Side-chain requirements of a minibinder against a tick YqaJ domain

The target is a YqaJ viral recombinase domain-containing protein from hard ticks (Ixodidae), possibly a single domain of that protein.

Target sequence: MNRGLLCEPEARKAFQDKKDSHVELEVTETGLFLSRHHTFLGASPDGLVKCKCCAPRLLEIKVPLKIQDFAKRQLRVGELKKSSGYYTQVQVQMGVTGVNTCMLFRYSKEECRQISVPFDQSFFKEFIERCKFLFQLLASLHFH

The starting design is a 64-residue minibinder: MNYIYIDLTEEQKKELDKIKEEIKEKFEKMGVKYDGILEAFLDSAKYYEAIEKFGLEEYVKDFL

Modelled complex:
Amino acid sequence: MNRGLLCEPEARKAFQDKKDSHVELEVTETGLFLSRHHTFLGASPDGLVKCKCCAPRLLEIKVPLKIQDFAKRQLRVGELKKSSGYYTQVQVQMGVTGVNTCMLFRYSKEECRQISVPFDQSFFKEFIERCKFLFQLLASLHFH
Amino acid sequence: MNYIYIDLTEEQKKELDKIKEEIKEKFEKMGVKYDGILEAFLDSAKYYEAIEKFGLEEYVKDFL
């Protein structure tokens, strides 16, 4: 089942309540972003983070059973691995929305951790090329 | 700047997982192997596939 969806409201509240040095930090839910430039791409981030001190950032929430296990599988030296499906997910969200930073927020009942993931334009362009056949295949289903 | 923003109802949000699975099944029947690239593609493509189901065609007419 989708653990992230079931715990997402709790996690979003925890992110907003988290003590930070940000001025007037606010997290809002987002709807659907549909790309005009990249056919068939859309995104619905788990939140949009705004404050007076920083540019807007996307929020993506993960609810692992154990944060240490997430770190072992998904992080290298505290950074999100480019080979992680989560890295691809947040890069696509940033590519669609034009927002240049995503906060990956890992939440559990015992603790939470976050990392900042910057937009990687070359990674995103490579993703588009790697999916070219899938885009074409999907388009063919609409015209037959 | 190069996107269209649409608010979804909670019911529409729940339908997106179903749409994703429907596309996945079609691709699997055509012999496409499930992998991380396909998963990431489906996570994004489900939103466009929802356009007709949600009555959103007016928002994307310029894409045609």
């Amino acid at each position: 089942m989708n653990r992230g969806l079931l715990c997402e409201p709790e996690a979003r509240k925890a992110f907003q309540d988290k003590k930070d040095s940000h001025v007037e930090l606010e997290v809002t839910e987002t709807g659907l972003f549909l790309s005009r430039h990249h056919t068939f791409l859309g995104a619905s981030p788990d939140g949009l983070v705004k404050c007076k001190c920083c540019a807007p950032r996307l929020l993506e929430i993960k609810v692992p059973l154990k944060i240490q296990d997430f770190a072992k599988r998904q992080l290298r030296v505290g950074e999100l691995k480019k080979s992680s499906g989560y890295y691809t997910q947040v890069q696509v969200q940033m590519g669609v929305t034009g927002v240049n930073t995503c906060m990956l927020f890992r939440y559990s009942k015992e603790e939470c951790r976050q990392i900042s993931v910057p937009f990687d334009q070359s990674f995103f362009k490579e993703f588009i090329e790697r999916c070219k056949f899938l885009f074409q295949l999907l388009a063919s289903l609409h015209f037959h | 700047m190069n996107y269209i923003y649409i608010d979804l109802t909670e019911e529409q949000k729940k339908e997106l997982d179903k749409i994703k699975e429907e596309i996945k099944e079609k691709f699997e029947k055509m012999g496409v192997k499930y992998d991380g690239i396909l998963e990431a593609f489906l996570d994004s493509a489900k939103y466009y596939e929802a356009i007709e189901k949600f009555g959103l065609e007016e928002y994307v007419k310029d894409f045609l």

The site combines an exposed strand edge around target L32 to L34, the loop that follows it, and a hydrophobic helical face bearing target F127, L134, F135 and L138. The binder pairs its own strand with that edge and sets two helices against the neighbouring surface. All structures and changes in binding described here are computed, and none is measured. Each mutant is compared with the parent, the best design up to that point, and edits always refer to the binder.

With F63->M, predicted binding comes out about equal to the parent's. The phenylalanine lies in the binder's terminal loop, against target S35 and R36. Methionine keeps only R36, which suggests that the ring is dispensable.

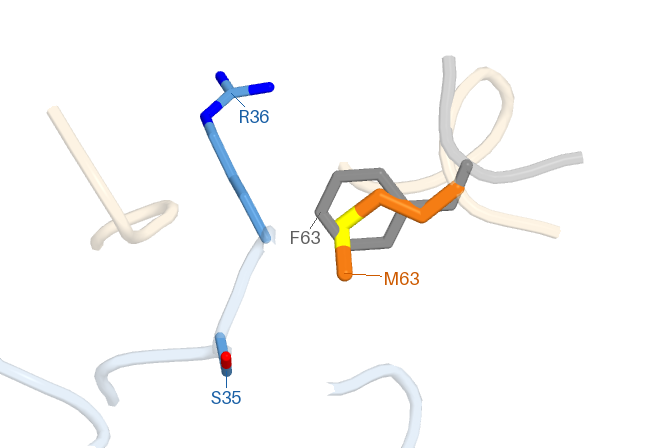
F63->M beside target S35 and R36, with the old side chain gray, the new one orange and target residues blue. These views use one predicted model apiece and draw its polar contacts as dashes; only those that persist from model to model count as bonds in the text.

Should Y48->F + E49->V + D62->E be adopted, the target is expected to be held about as tightly. In the second helix, position 48 loses its hydrogen bond to the target S35 backbone and shifts toward target F135 and L138. Position 49 trades a hydrogen bond to target H142 for packing on F143, while 62 still only grazes target R36. New hydrophobic contacts may offset the lost polar ones.

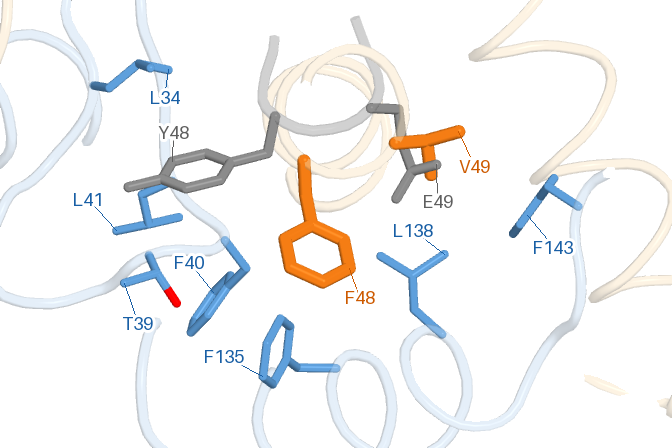
Y48->F and E49->V near target L34, F40, F135, L138 and F143.

In the F63->L variant, the modelled association is about as strong as in the parent. Like methionine, leucine gives up target S35 and retains R36, whose long side chain offers a nonpolar surface.

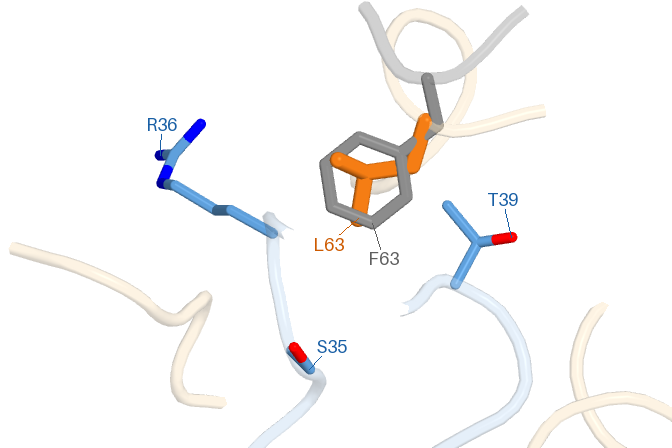
F63->L beside target S35, R36 and T39.

With Y5->Q + Y48->E + E49->I, predicted binding comes out weaker. On the binder's strand, Q5 keeps contact with target F33 but moves its hydrogen bond from target G31 to T30. E48 leaves target L34, F40 and L41 for F135, and I49 finds no lasting partner. A charge in this hydrophobic patch is a plausible cost, though it is not tested alone.

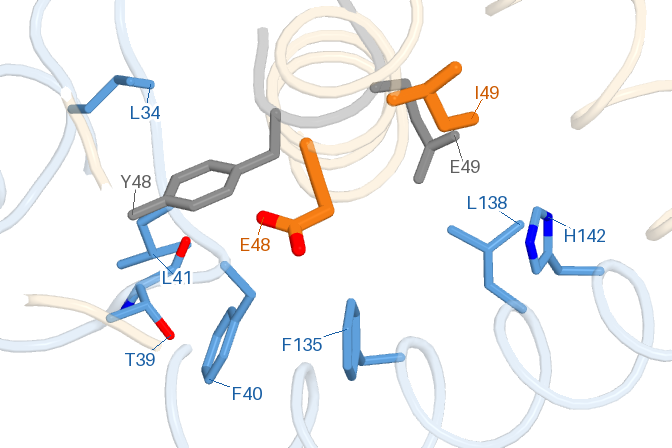
Y48->E and E49->I near target L34, F40, F135 and H142.

Should I4->V + F41->W be adopted, the predicted hold on the target stays about the same. Valine preserves the backbone hydrogen bond to target L34 and the packing on R36. Tryptophan, in the second helix, keeps target C131, L134, F135 and L138 and adds F127, so this face appears to have room for a larger ring.

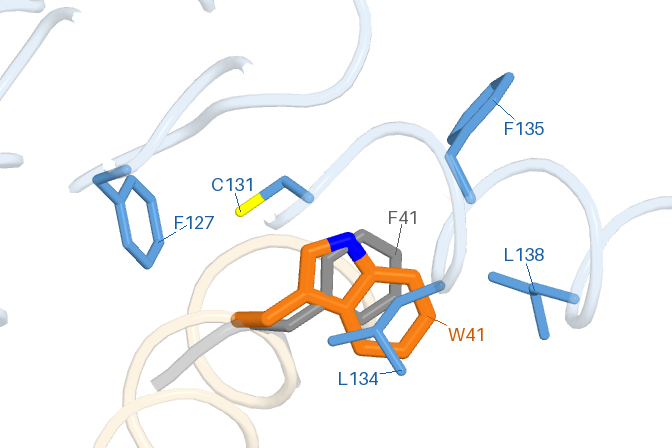
F41->W against target F127, C131, L134, F135 and L138.

In the M1->F + F63->L variant, computed affinity is close to the parent's. The previously free first residue now just brushes target R36, and L63 rests on target R36 and T39 in place of S35 and R36. Neither end gains much contact.

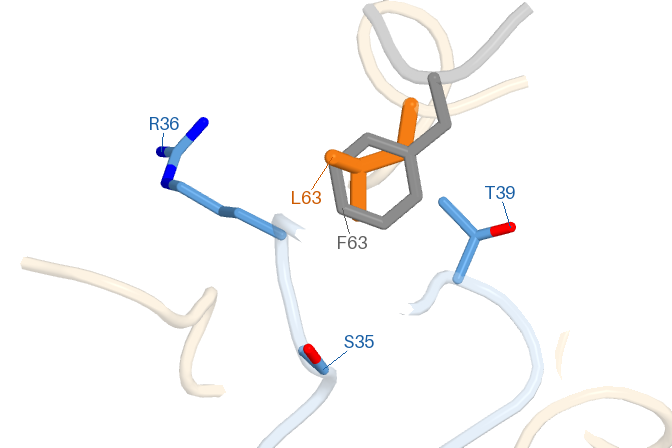
F63->L with target S35, R36 and T39.

With D7->H + L8->M + F63->W, predicted binding is about level with the parent's. Just past the strand, position 7 loses a faint contact with target G31, and M8 takes over the packing on target L32. W63 extends its reach to target L34 and T39, but binder Y48 loses its contacts with target L34 and S35, perhaps cancelling any gain.

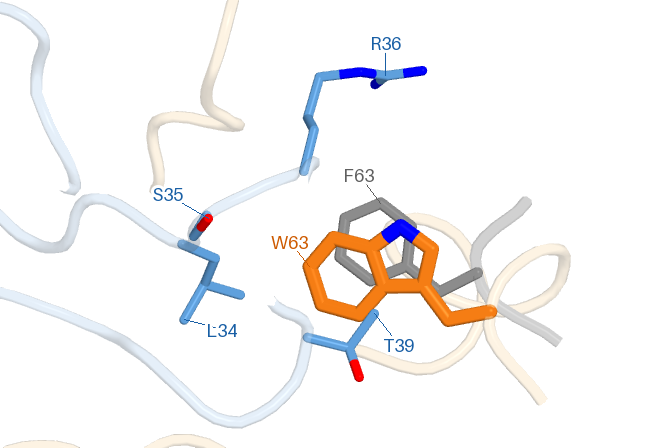
F63->W against target L34, S35, R36 and T39.

Should F41->P + Y47->F be adopted, the target is expected to be held more weakly. Of the four target residues under F41, proline keeps only C131, and it may also distort the helix. Further along that helix, F47 retains target L32 and gains L34 but leaves G42, A43 and S44. Either edit could contribute.

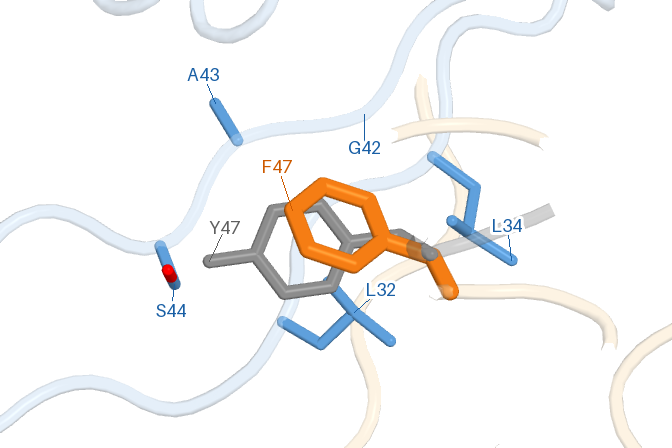
Y47->F near target L32, L34, G42, A43 and S44.

In the I4->V + F63->I variant, the modelled association is stronger, and this mutant becomes the parent. V4 keeps its contacts with target L34 and R36, while I63 keeps R36 and loses S35. Binder Y3 gains a backbone hydrogen bond to target R36, but so it does in some neutral mutants, and the contacts leave the improvement unexplained.

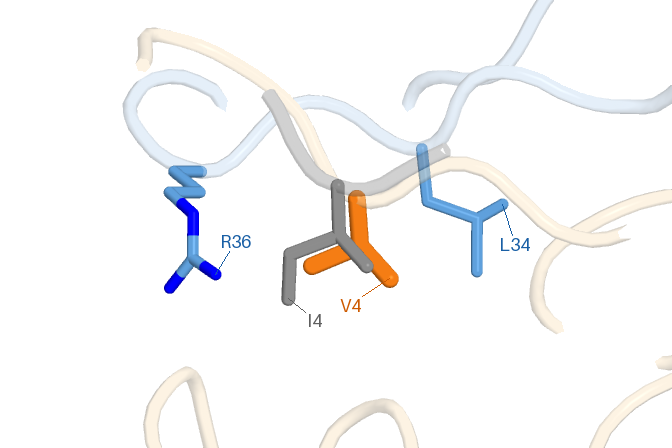
I4->V beside target L34 and R36.

With V4->F + L8->F + S44->T, predicted binding comes out far weaker. All three positions keep their partners: target L34 and R36 for 4, L32 for 8, and L41 and G42 for 44 in the second helix. Elsewhere, binder D62 loses its salt bridge to target R36, and binder I51 leaves target L34. Each edit adds bulk, so crowding is possible, but the contacts identify no single cause.

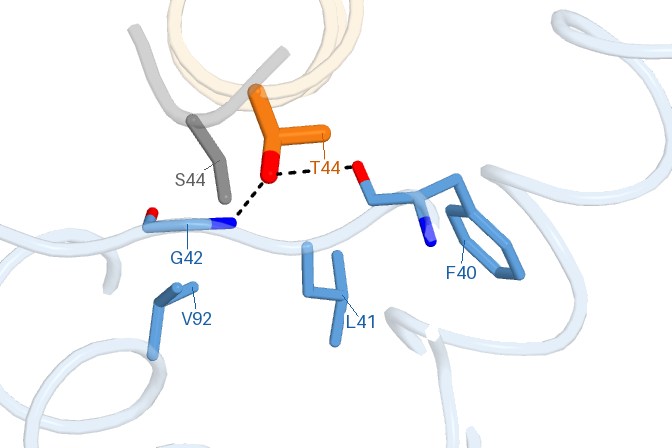
S44->T among target F40, L41, G42 and V92.

Should I6->E + M30->I be adopted, the predicted hold on the target loosens. Position 6 loses its backbone hydrogen bond to target L32 and the binder shifts, although I30 in the first helix still meets target L137 and L141. Glutamate favors strands less than isoleucine does and may fray the pairing.

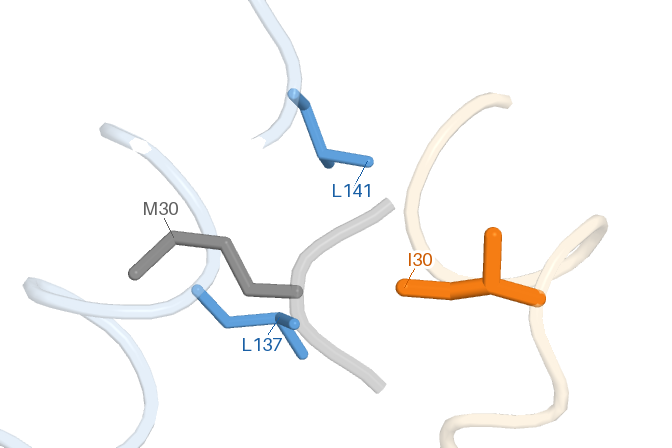
M30->I beside target L137 and L141, with the old binder laid onto the new pose.

In the F41->N variant, computed affinity is lower than the parent's. Asparagine reaches target C131 and L134 but not F135 or L138, and binder F27 and L38 also lose contacts along that helix. This single edit suggests that a small polar group covers the hydrophobic face poorly.

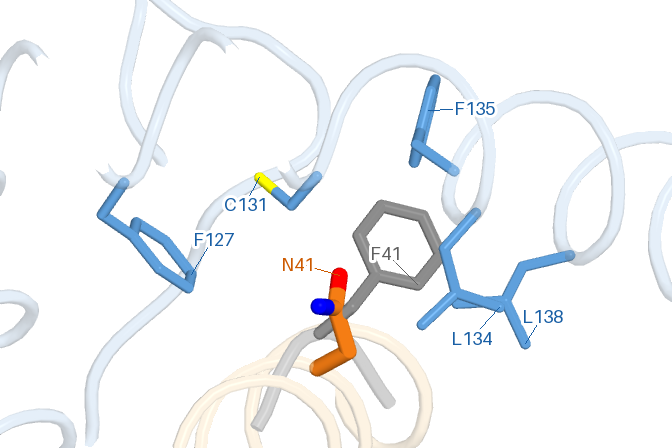
F41->N facing target F127, C131, L134, F135 and L138.

With Y3->I + Y48->V, predicted binding comes out weaker. I3 still packs on target F33 and T97 but lacks the hydrogen bond to R36, and V48 still meets target F40. Both edits replace a broad ring with a smaller side chain, which may bury less surface.

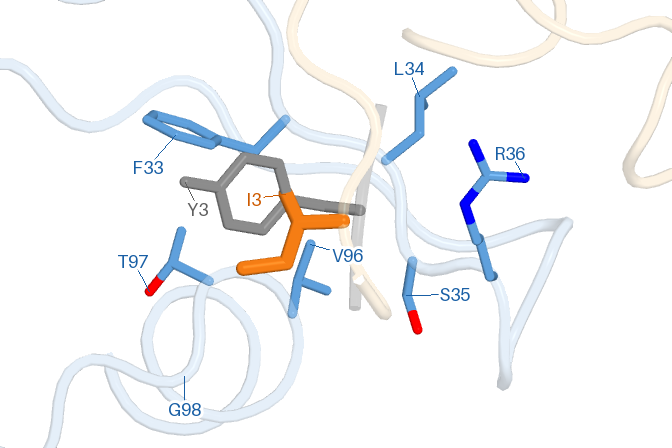
Y3->I near target F33, R36, V96 and T97.

Should K26->R + L64->M be adopted, the target is expected to be held equally tightly. Arginine, in the first helix, lies on target L141 as lysine does, and the terminal residue remains without a stable partner. Both changes are conservative.

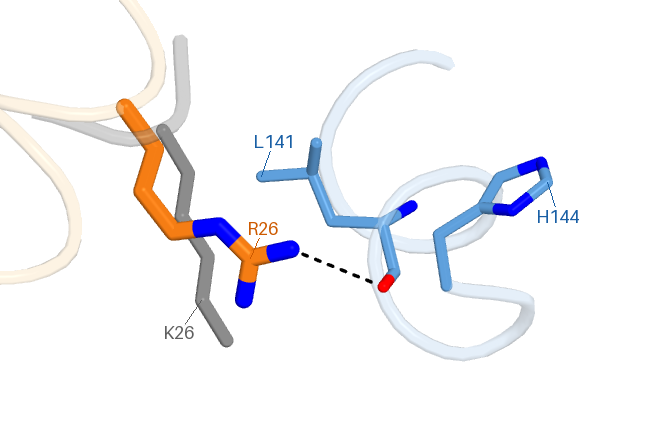
K26->R beside target L141 and H144.

In the F41->P + D62->N variant, the modelled association is far weaker. Proline only skims target L134 and L138, and binder F27 leaves target L134, L137 and L141. Neutral N62 also forfeits the salt bridge to target R36, so two separate anchors appear to suffer together.

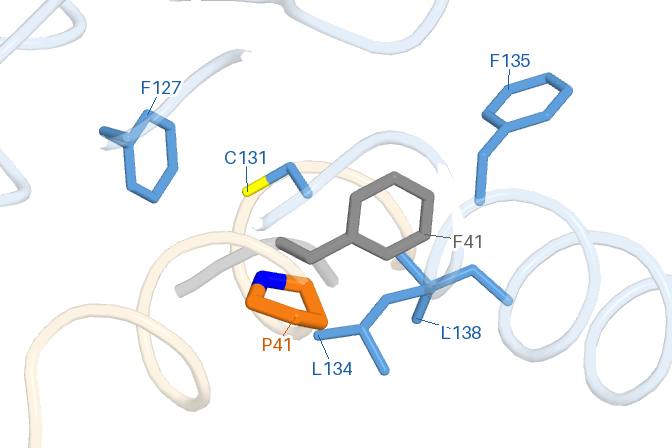
F41->P facing target F127, C131, L134, F135 and L138.

With Y47->S, predicted binding comes out stronger, and the edit passes into the parent. Serine keeps target L32 and G42 and releases A43 and S44. Binder D43 gains a hydrogen bond to target Q89 and binder K13 a salt bridge to target E29, although the bridge from binder D62 is lost. Removing the ring may let the helix settle more favorably.

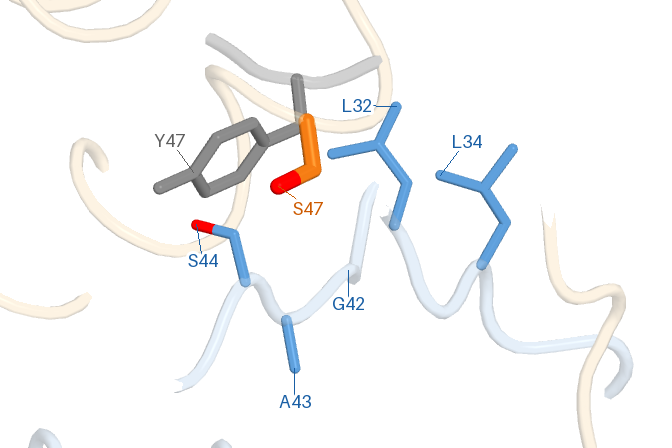
Y47->S near target L32, L34, G42, A43 and S44.

Should E10->K + K24->R + K29->E be adopted, the predicted hold on the target tightens, and all three edits are kept. None of these new first-helix side chains makes a lasting target contact, but K10 removes a negative charge close to target E29. Binder E39, A40 and S44 gain packing on target Q89, V92 and F135 respectively, while the first helix loses some contacts. Relief of repulsion is plausible, but the edits are not separated.

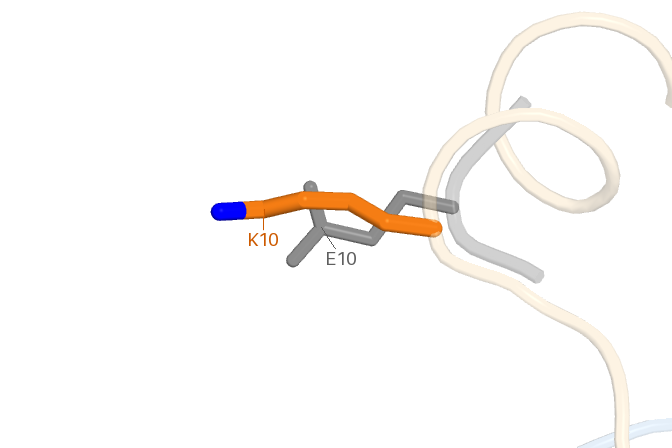
E10->K, with no target residue close enough to be drawn.

The best design overall carries V4, K10, R24, E29, S47 and I63, and is predicted to bind far better than the starting design, with a confidently modelled interface.

Final sequence: MNYVYIDLTKEQKKELDKIKEEIREKFEEMGVKYDGILEAFLDSAKSYEAIEKFGLEEYVKDIL

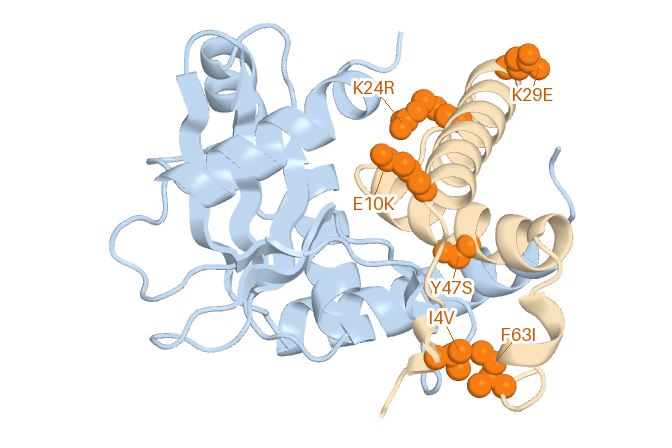
The final complex, with the target pale blue, the binder pale orange and side chains that differ from the start as orange spheres.

Against this target, the predictions favor an intact binder strand from positions 2 to 6, paired with target L32 to R36, with tyrosines at 3 and 5 over target F33 and branched hydrophobic residues at 4 and 6. The clearest side-chain preferences are a large aromatic at 41, covering target F135 and L138, and a small serine rather than tyrosine at 47. Less certainly, they favor an aromatic at 48 beside target F40 and serine at 44. Position 63 tolerates varied hydrophobic residues, with isoleucine in the best design.

The favored charge pattern places lysines at binder 10 and 13, near target E29, and an acid at 62 facing target R36. The predictions argue against asparagine or proline at 41. Glutamate at 6 or 48, smaller side chains at 3 and 48, and added bulk at 4, 8 and 44 also warrant caution, though these are seen only in combined edits.